The target is a bacterial DUF4143 domain-containing protein: MVDQVIRILGARNEECFFWSTHAGAELDLLVIRGDHRIGFEIKRTTSPAITPSMRISLSDLNLKSIDVIHAGDKTFQLSEKIRAVALPNLLTDLKKLPKF

The starting antibody Fv, with its heavy chain (HC) and light chain (LC) each numbered sequentially: VH: EVKLQQSGAELVKPGASVKLSCTASGFGSIIYLIHWVKQRPGQGLEWIGRIVVQLGITKYDPKFQGKATITVDMYSNIAYLRLTSLTSEDTAVYYCGRATLKGTSFLWGAGTTVTVSS VL: DIELTQSPSSVPVTLGESVSISCRSSTSLEEDNSPPLLYWFLQRPGQSPQLLIYYVSNRASGVSDRFSGSGSGTDFTLRISRVEAGDFGVYYCLQNQNGLPTFGSGTKLEIK

Predicted starting complex, target first:
Amino acid sequence: MVDQVIRILGARNEECFFWSTHAGAELDLLVIRGDHRIGFEIKRTTSPAITPSMRISLSDLNLKSIDVIHAGDKTFQLSEKIRAVALPNLLTDLKKLPKF
Amino acid sequence: EVKLQQSGAELVKPGASVKLSCTASGFGSIIYLIHWVKQRPGQGLEWIGRIVVQLGITKYDPKFQGKATITVDMYSNIAYLRLTSLTSEDTAVYYCGRATLKGTSFLWGAGTTVTVSS
Amino acid sequence: DIELTQSPSSVPVTLGESVSISCRSSTSLEEDNSPPLLYWFLQRPGQSPQLLIYYVSNRASGVSDRFSGSGSGTDFTLRISRVEAGDFGVYYCLQNQNGLPTFGSGTKLEIK
């Protein structure tokens, strides 16, 4: 799963940071290119919700956004900086990282 | 068990600078935060600031901007607190604390006593 | 600039009694459907602080079930059941709701 996200973004290994080795509420992947800091959380649920970990991550890591990849069929905003991304829609809704 | 080691007590003169250290042991390469907290004799706890160890991102309470600088040496896994232009108001115990990003774990060091003698 | 005010500032307690400690925030800590980022610490005499409660009501690993946290909005409470000798010290609440942590004023629990 995480490998698919990295491939779609076109991210290099040195641009990727991993937080948790166990499923949970922590950020699964952080991708950094220049000043673009984007977090990814992968959930099995079909009804994702904002968690304390997401709020902490936005603040402590100075993230521009968090994409919560979920098992549902729709992509929608959870808040200004947090988006739920449907797994079936990864190729259409996940954009490659901007060039420098 | 994870245990934070802090540098030893400091006796310094007013106007000087001091650099305190905080070392974590027993963890692998997990991303975490190091917080610094001040406690004057007989008083409560004051948050100074923190650093995201792997990214070098810092944040300070406005009261400590210009007074405190937090850095980390990624090679040695040592976090530092530098205090400048010391006065009697800086006499305190300084604690470091290690937090996971989730904020569900917070491990404290034993503290470092700084005494500014005038 | 979130200020936390604890009450009482000191409370004498007999071993085996139960006690409640209050933490009041200058602004609401409610945001979305997630728990507030409010924490409780105990500092025993001569020791560094210890995390007891995170996210209002969750006990940290190894913390006795005699400790329970509750509250919402601006009012938060730590309850200690059947106080033991190891429970004496100063209790601090802390918030990190806005990414700028602040400690409460502290509540000293002492032997009656």
């Amino acid at each position: 799963m995480v490998d698919q996200v990295i491939r779609i973004l076109g991210a290099r290994n040195e641009e990727c940071f991993f937080w948790s080795t166990h499923a949970g509420a922590e950020l699964d992947l952080l991708v950094i290119r220049g000043d673009h800091r984007i977090g990814f959380e992968i959930k099995r649920t079909t009804s994702p919700a904002i968690t304390p970990s997401m709020r902490i991550s936005l603040s402590d890591l100075n993230l521009k956004s968090i994409d919560v990849i979920h098992a549902g069929d729709k992509t929608f905003q959870l808040s200004e900086k947090i988006r739920a991304v449907a797994l079936p829609n990864l190729l259409t809704d996940l954009k490659k990282l901007p060039k420098f | 068990e994870v245990k934070l080691q802090q540098s030893g007590a400091e006796l310094v003169k007013p106007g000087a600078s001091v650099k305190l250290s905080c070392t974590a042991s027993g963890f692998g390469s997990i991303i975490y935060l190091i917080h610094w907290v001040k406690q004057r004799p007989g008083q409560g706890l004051e948050w100074i600031g923190r650093i995201v160890v792997q990214l070098g991102i810092t944040k300070y309470d406005p009261k400590f901007q210009g007074k405190a600088t937090i850095t980390v040496d990624m090679y040695s896994n040592i976090a530092y607190l530098r205090l400048t232009s010391l006065t009697s108001e800086d006499t305190a115990v300084y604690y470091c604390g290690r937090a996971t990003l989730k904020g569900t774990s917070f491990l404290w060091g034993a503290g470092t006593t700084v005494t500014v003698s005038s | 600039d979130i200020e936390l005010t604890q009450s009482p500032s000191s409370v004498p307690v007999t071993l085996g009694e139960s006690v409640s400690i209050s933490c009041r925030s200058s602004t609401s800590l409610e945001e979305d459907n997630s728990p507030p980022l409010l924490y409780w610490f105990l500092q025993r005499p001569g020791q560094s602080p210890q995390l007891l409660i995170y996210y209002v009501s969750n006990r940290a690993s190894g913390v006795s079930d005699r400790f329970s946290g509750s509250g919402s909005g601006t009012d938060f409470t730590l309850r200690i059941s059947r106080v033991e000798a190891g429970d004496f010290g100063v209790y601090y609440c802390l918030q990190n709701q806005n990414g700028l942590p602040t400690f409460g004023s502290g509540t000293k629990l002492e032997i009656k």

All structures and binding effects here are model predictions, and experiments might show something different.

Problem: What happens with LC Y to R at position 39?

Solution: Predicted binding is weaker. The tyrosine only grazes target I56, and with arginine the antibody has no reliable placement, so contacts cannot explain the loss. The starting design remains the baseline.

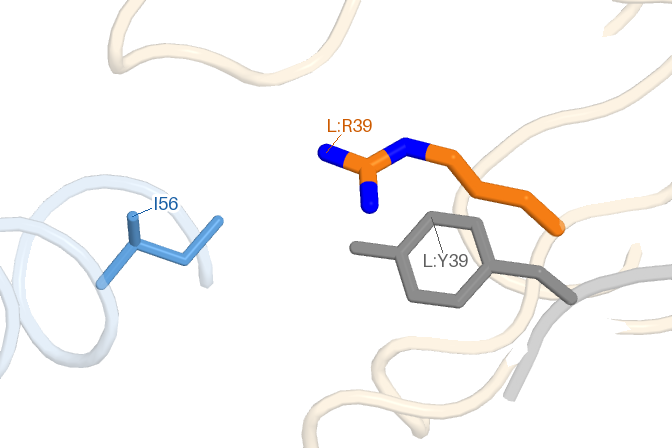
LC Y to R at position 39 beside target I56, with the old side chain gray, the new one orange and the target blue. In every panel, a dashed line is a polar contact in that particular model; the text goes by what most predictions agree on, which may be fewer bonds.

Problem: What about HC V to R at position 52, with LC D to W at position 32, P to Y at position 36 and L to W at position 37?

Solution: This is a large predicted loss. In the baseline, HC V52 rests against target L61, and LC L37 against target P52 and I56. Bulkier replacements may crowd these nonpolar contacts, but the candidate's structure is too uncertain to tell.

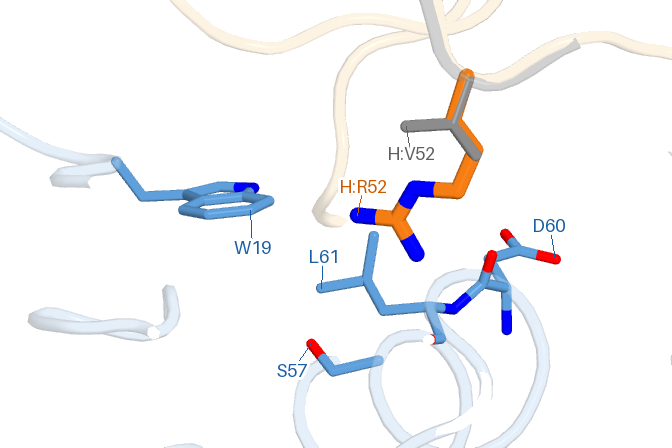
HC V to R at position 52, overlaid on the baseline pose near target W19, S57, D60 and L61.

Problem: How do HC I to Y at position 31, I to T at position 57 and T to R at position 100 fare?

Solution: The candidate underperforms in silico. It replaces isoleucines that touch the target, HC I31 at F17 and W19 and HC I57 at R37 and L61. No dependable arrangement emerges to show new contacts.

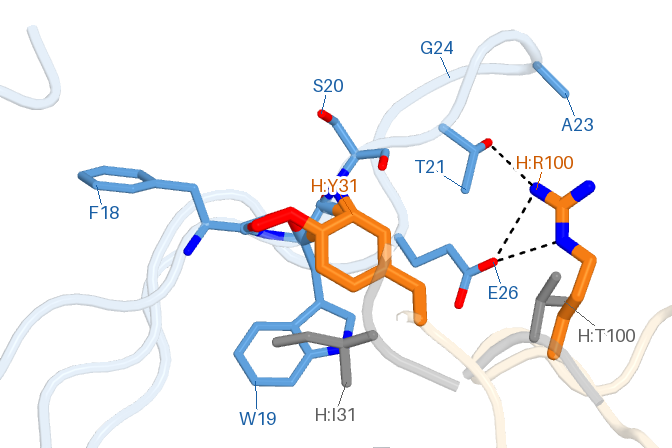
HC I to Y at position 31 and T to R at position 100, near target W19, T21 and E26.

Problem: What follows from HC L to Y at position 55, with LC S to E at position 34 and Q to R at position 97?

Solution: The calculation disfavors them. Beforehand, HC L55 meets target F17 and I32, and LC S34 meets target T51 and P52. The new contacts are unresolved, leaving the cause open.

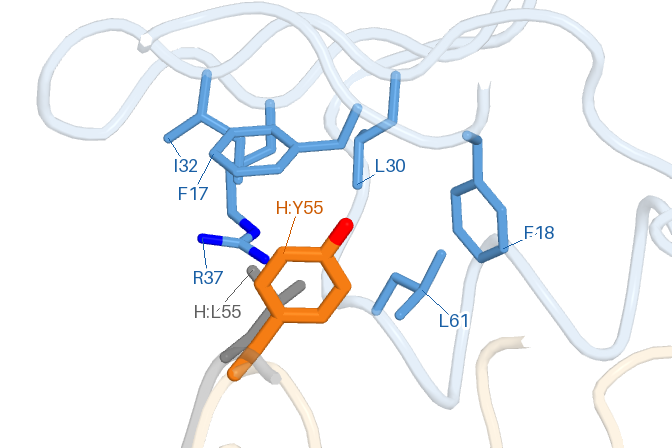
HC L to Y at position 55, near target F17, I32 and R37.

Problem: What about HC I to W at position 31 and L to P at position 101, with LC S to P at position 34?

Solution: The candidate is predicted to bind worse. HC L101, in CDR-H3, originally lies against target W19 and L61. Prolines may distort the loops, though no trustworthy structure supports that inference.

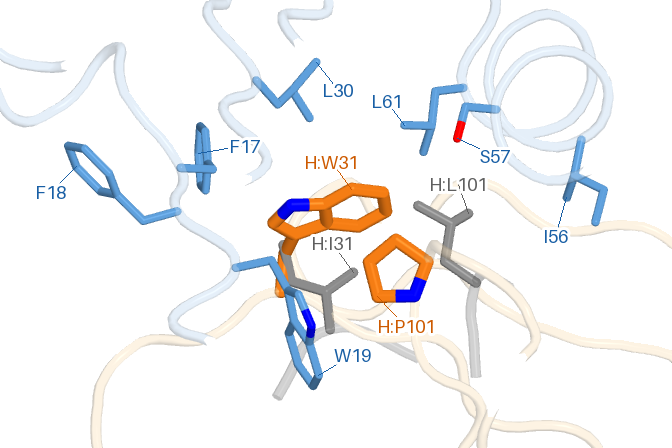
HC I to W at position 31 and L to P at position 101, near target F17, W19 and L61.

Problem: What does HC R to N at position 50 do?

Solution: It brings a large predicted gain and becomes the baseline. The CDR-H2 arginine forms a salt bridge with target D60, which asparagine hardly reaches. Some packing elsewhere is lost, but HC K59 gains hydrogen bonds to target N62 and the S59 backbone, and the HC L101 backbone bonds to target S53. The smaller residue may let the surrounding loops settle better.

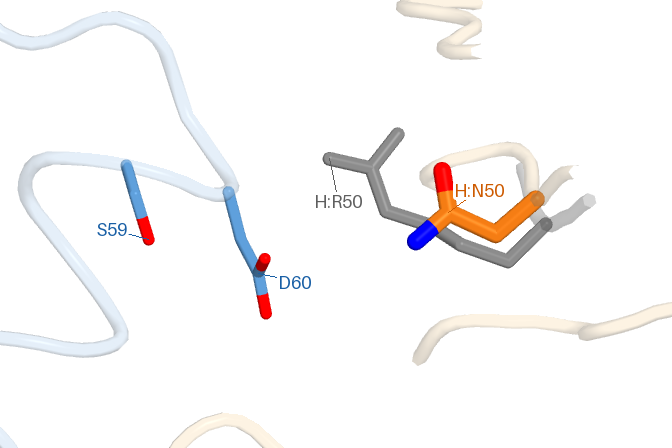
HC R to N at position 50, near target S59 and D60.

Problem: How does HC T to N at position 100 fare?

Solution: Predicted binding is weaker, so threonine stays. In this baseline it hydrogen-bonds to target E26. Asparagine makes no lasting contact, and the bond from HC L101 to target S53 also disappears, which together may explain the loss.

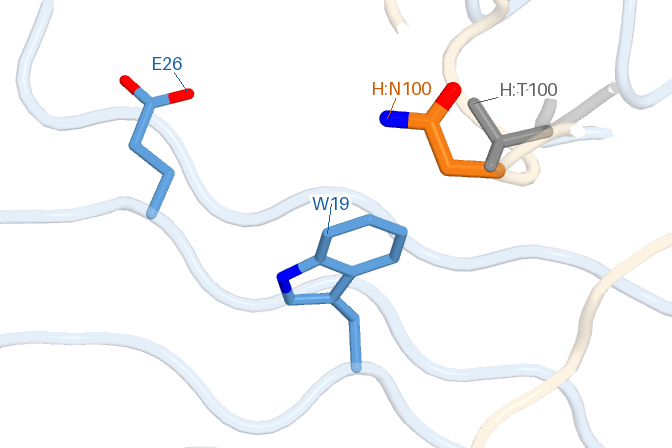
HC T to N at position 100, near target W19 and E26.

Problem: What if HC T to N at position 100 comes with LC L to I at position 37 and Q to V at position 97?

Solution: The combination underperforms in silico. LC residue 37 keeps target I56 and trades P52 for R55. HC residue 100 loses its hydrogen bond to target E26, and LC residue 97 its bond to target R55. Added packing elsewhere apparently does not compensate.

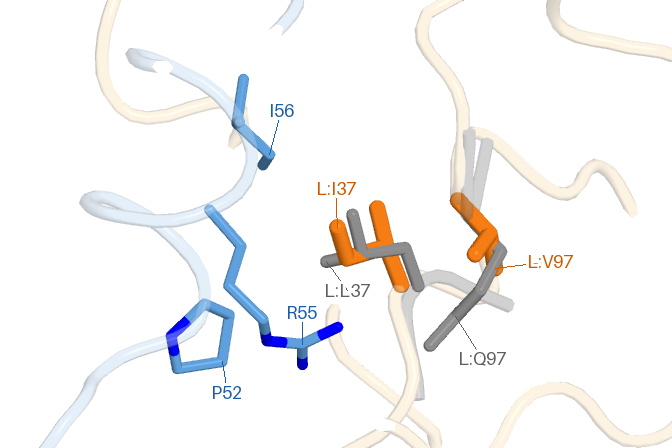
LC L to I at position 37 and Q to V at position 97, near target P52, R55 and I56.

Problem: What if HC S to L at position 29 accompanies LC L to I at position 37 and Q to V at position 97?

Solution: Predicted binding is much stronger, and all three edits enter the baseline. The LC edits change their contacts as in the previous candidate, while HC T100 is retained. HC residue 29 has no stable target contact before or after, yet HC Q54 now meets target F17 and hydrogen-bonds to the F18 backbone. The leucine may reshape the loops indirectly, but it is not tested alone.

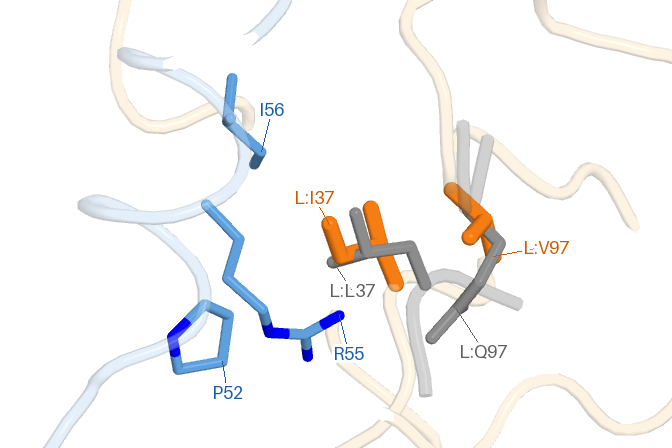
LC L to I at position 37 and Q to V at position 97, beside target P52, R55 and I56.

Problem: What about HC L to V at position 101 and K to T at position 102, with LC D to I at position 32 and Y to V at position 55?

Solution: The calculation strongly disfavors this candidate. In the baseline, HC L101 nestles among target W19, L27 and L61, the backbones of HC L101 and K102 bond to target E26, and LC Y55 covers target P52 and I56. Shorter, branched residues may disrupt this fit, although their placement is uncertain.

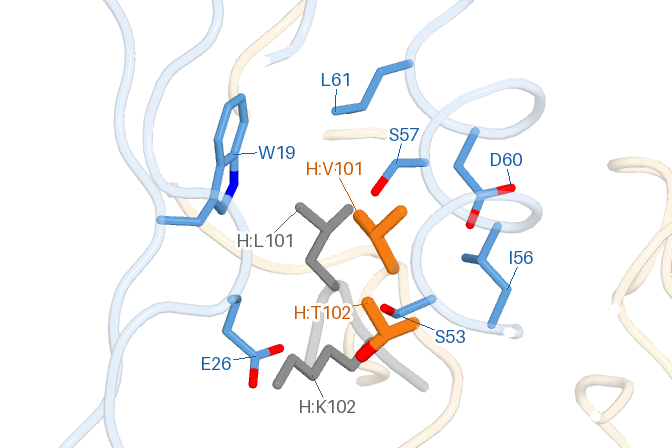
HC L to V at position 101 and K to T at position 102, overlaid on the baseline pose near target W19, E26, S53 and L61.

Problem: What does LC E to V at position 31 do?

Solution: Predicted binding is about the same, and the baseline stands. Valine gives up the salt bridge with target R55 but still lies against that residue, suggesting the charge is dispensable.

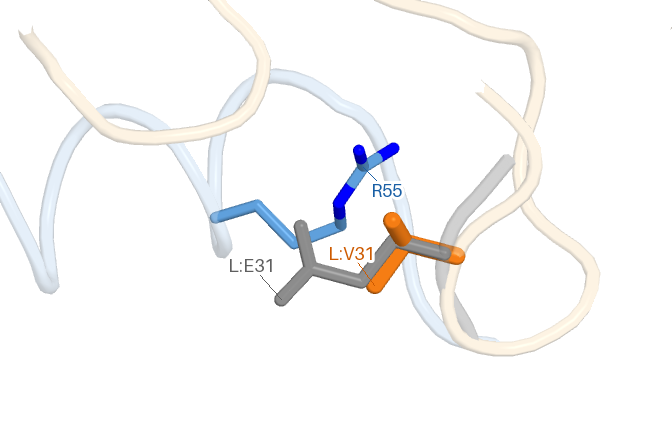
LC E to V at position 31, beside target R55.

Problem: How do HC I to M at position 31 and T to N at position 100 fare with LC E to V at position 31 and P to E at position 35?

Solution: The candidate outperforms the baseline in silico and replaces it. HC M31 keeps target W19 and exchanges T21 for S20. HC N100 hydrogen-bonds to target E26, which threonine only brushes in the outgoing baseline. LC V31 touches target R55 without the salt bridge, and LC E35 preserves proline's contacts with target P52 and R55. No single edit earns the credit, and asparagine's earlier predicted losses suggest its value depends on its surroundings.

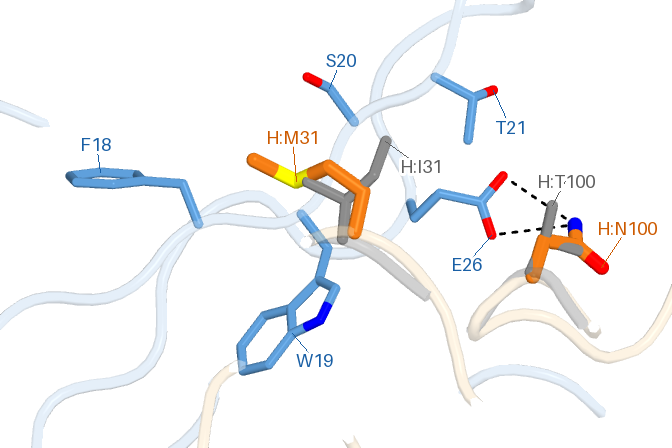
HC I to M at position 31 and T to N at position 100, near target W19, S20, T21 and E26.

Problem: What follows from HC N to R at position 100 and L to G at position 101, with LC D to N at position 32?

Solution: A large predicted loss follows. Both HC positions lose their hydrogen bonds to target E26, and glycine has no side chain to fill the space by target W19, L27 and L61. LC residue 32 still touches target I50, so the HC edits are the likelier cause.

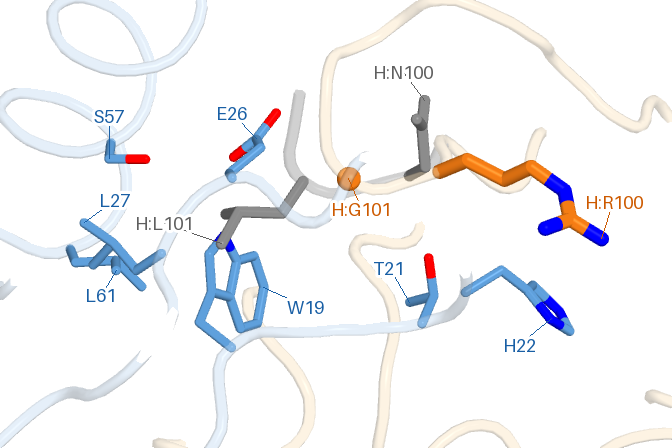
HC N to R at position 100 and L to G at position 101, near target W19, E26, L27 and L61.

Problem: What does HC I to D at position 57 do?

Solution: The calculation shows little change, so isoleucine stays. Nonpolar contact with target L61 gives way to a salt bridge with target R37, apparently an even trade.

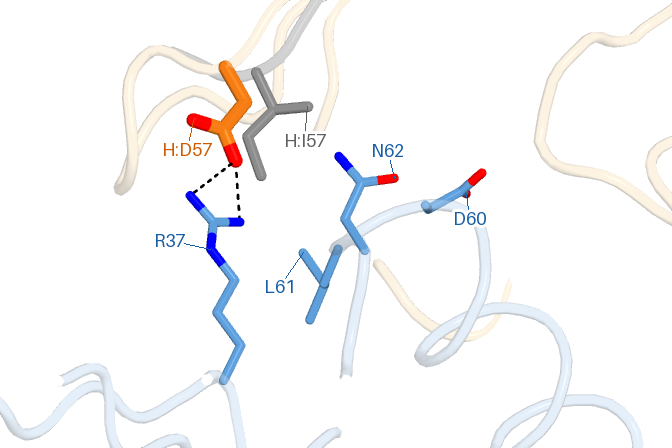
HC I to D at position 57, near target R37 and L61.

Problem: What about HC N to F at position 100, with LC D to Q at position 32 and Y to F at position 39?

Solution: This candidate is predicted to bind worse. HC F100 leans on target T21 and E26, but its ring cannot replace asparagine's hydrogen bond. The LC edits also loosen contact with target I50 and I56, so the cost may be shared.

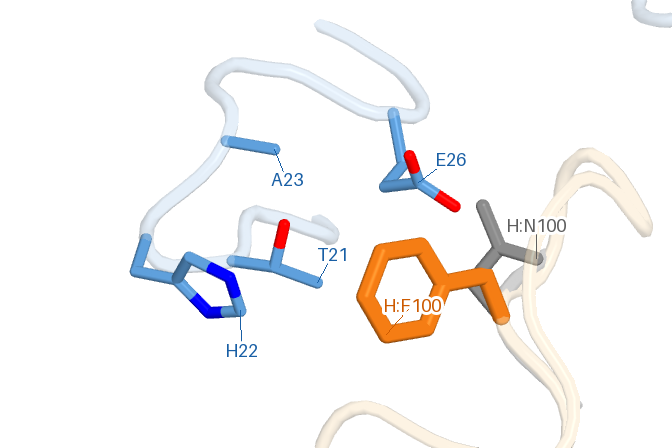
HC N to F at position 100, near target T21 and E26.

Problem: What happens with HC L to F at position 101, plus LC D to W at position 32 and N to R at position 96?

Solution: Predicted binding is weaker. HC F101 keeps target W19 but shifts toward H22 and A25, leaving L27, L61 and the E26 bond behind, perhaps because the ring fits poorly. LC W32 only skims target I50, and a new salt bridge from LC R96 to target D60 does not rescue the candidate.

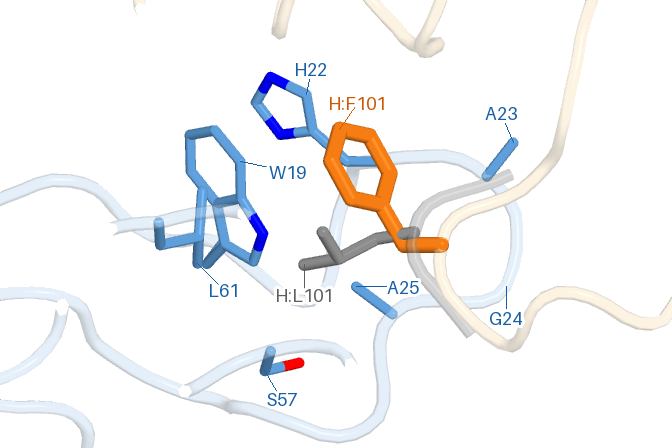
HC L to F at position 101, near target W19, H22, A25 and L61.

Problem: How does LC L to I at position 29 fare?

Solution: It roughly ties in silico and is not kept. Leucine scarcely reaches target R55 and isoleucine makes no persistent contact, so little seems to be at stake.

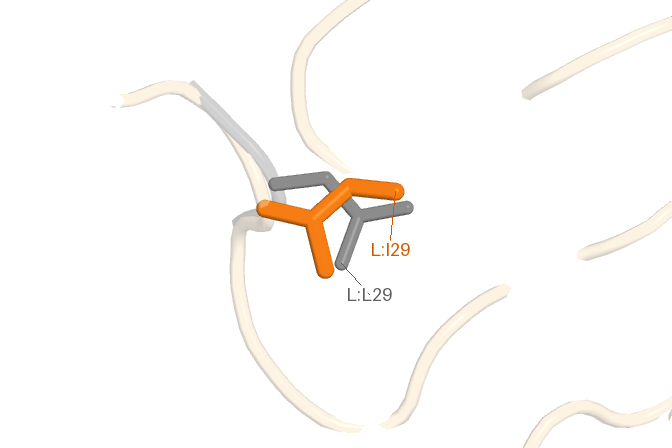
LC L to I at position 29, with no target residue close enough to draw.

Problem: What does LC D to S at position 32 do?

Solution: Predicted binding is essentially unchanged, and aspartate stays. Serine retains only faint contact with target I50, suggesting that this contact contributes little.

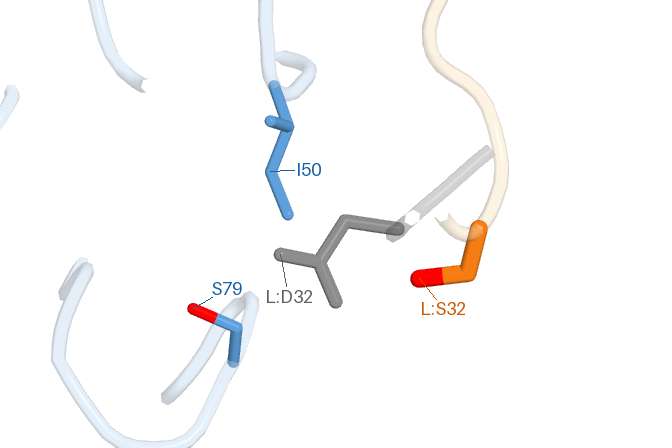
LC D to S at position 32, near target I50 and S79.

The best design overall is predicted to bind far better than the start, with a confidently modelled interface. It carries HC L29, M31, N50 and N100, and LC V31, E35, I37 and V97: VH: EVKLQQSGAELVKPGASVKLSCTASGFGLIMYLIHWVKQRPGQGLEWIGNIVVQLGITKYDPKFQGKATITVDMYSNIAYLRLTSLTSEDTAVYYCGRANLKGTSFLWGAGTTVTVSS VL: DIELTQSPSSVPVTLGESVSISCRSSTSLEVDNSEPILYWFLQRPGQSPQLLIYYVSNRASGVSDRFSGSGSGTDFTLRISRVEAGDFGVYYCLQNVNGLPTFGSGTKLEIK

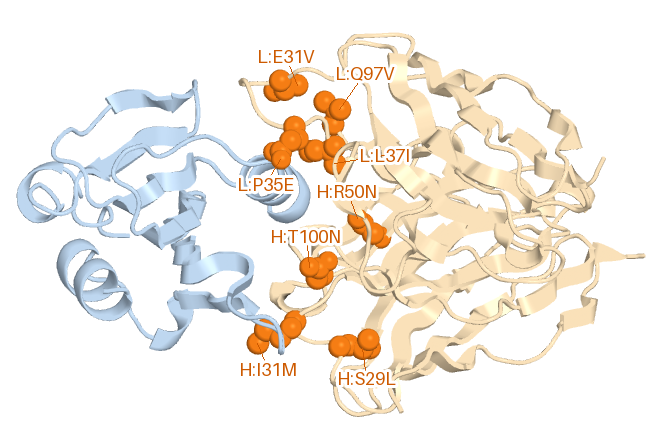
The final complex, with the target pale blue, the binder pale orange and side chains that differ from the start as orange spheres.

The predictions favor nonpolar side chains over the target's hydrophobic patch: HC L101 against W19, L27 and L61, supported by HC M31, V52 and L55. Hydrogen bonds surround this patch, from HC N100 and the following backbone to target E26, from HC Q54 to the target F18 backbone, and from HC K59 to target S59 and N62. LC I37 and Y55 cover the target helix at P52 and I56.

Salt bridges appear less valuable. Asparagine is strongly favored over arginine at HC position 50, while charge at LC position 31 or HC position 57 makes little predicted difference. The calculation disfavors arginine at LC position 39, along with candidates that replace HC L101 or put bulky residues at HC positions 52, 55 or 100, although those HC edits are tested only in combinations.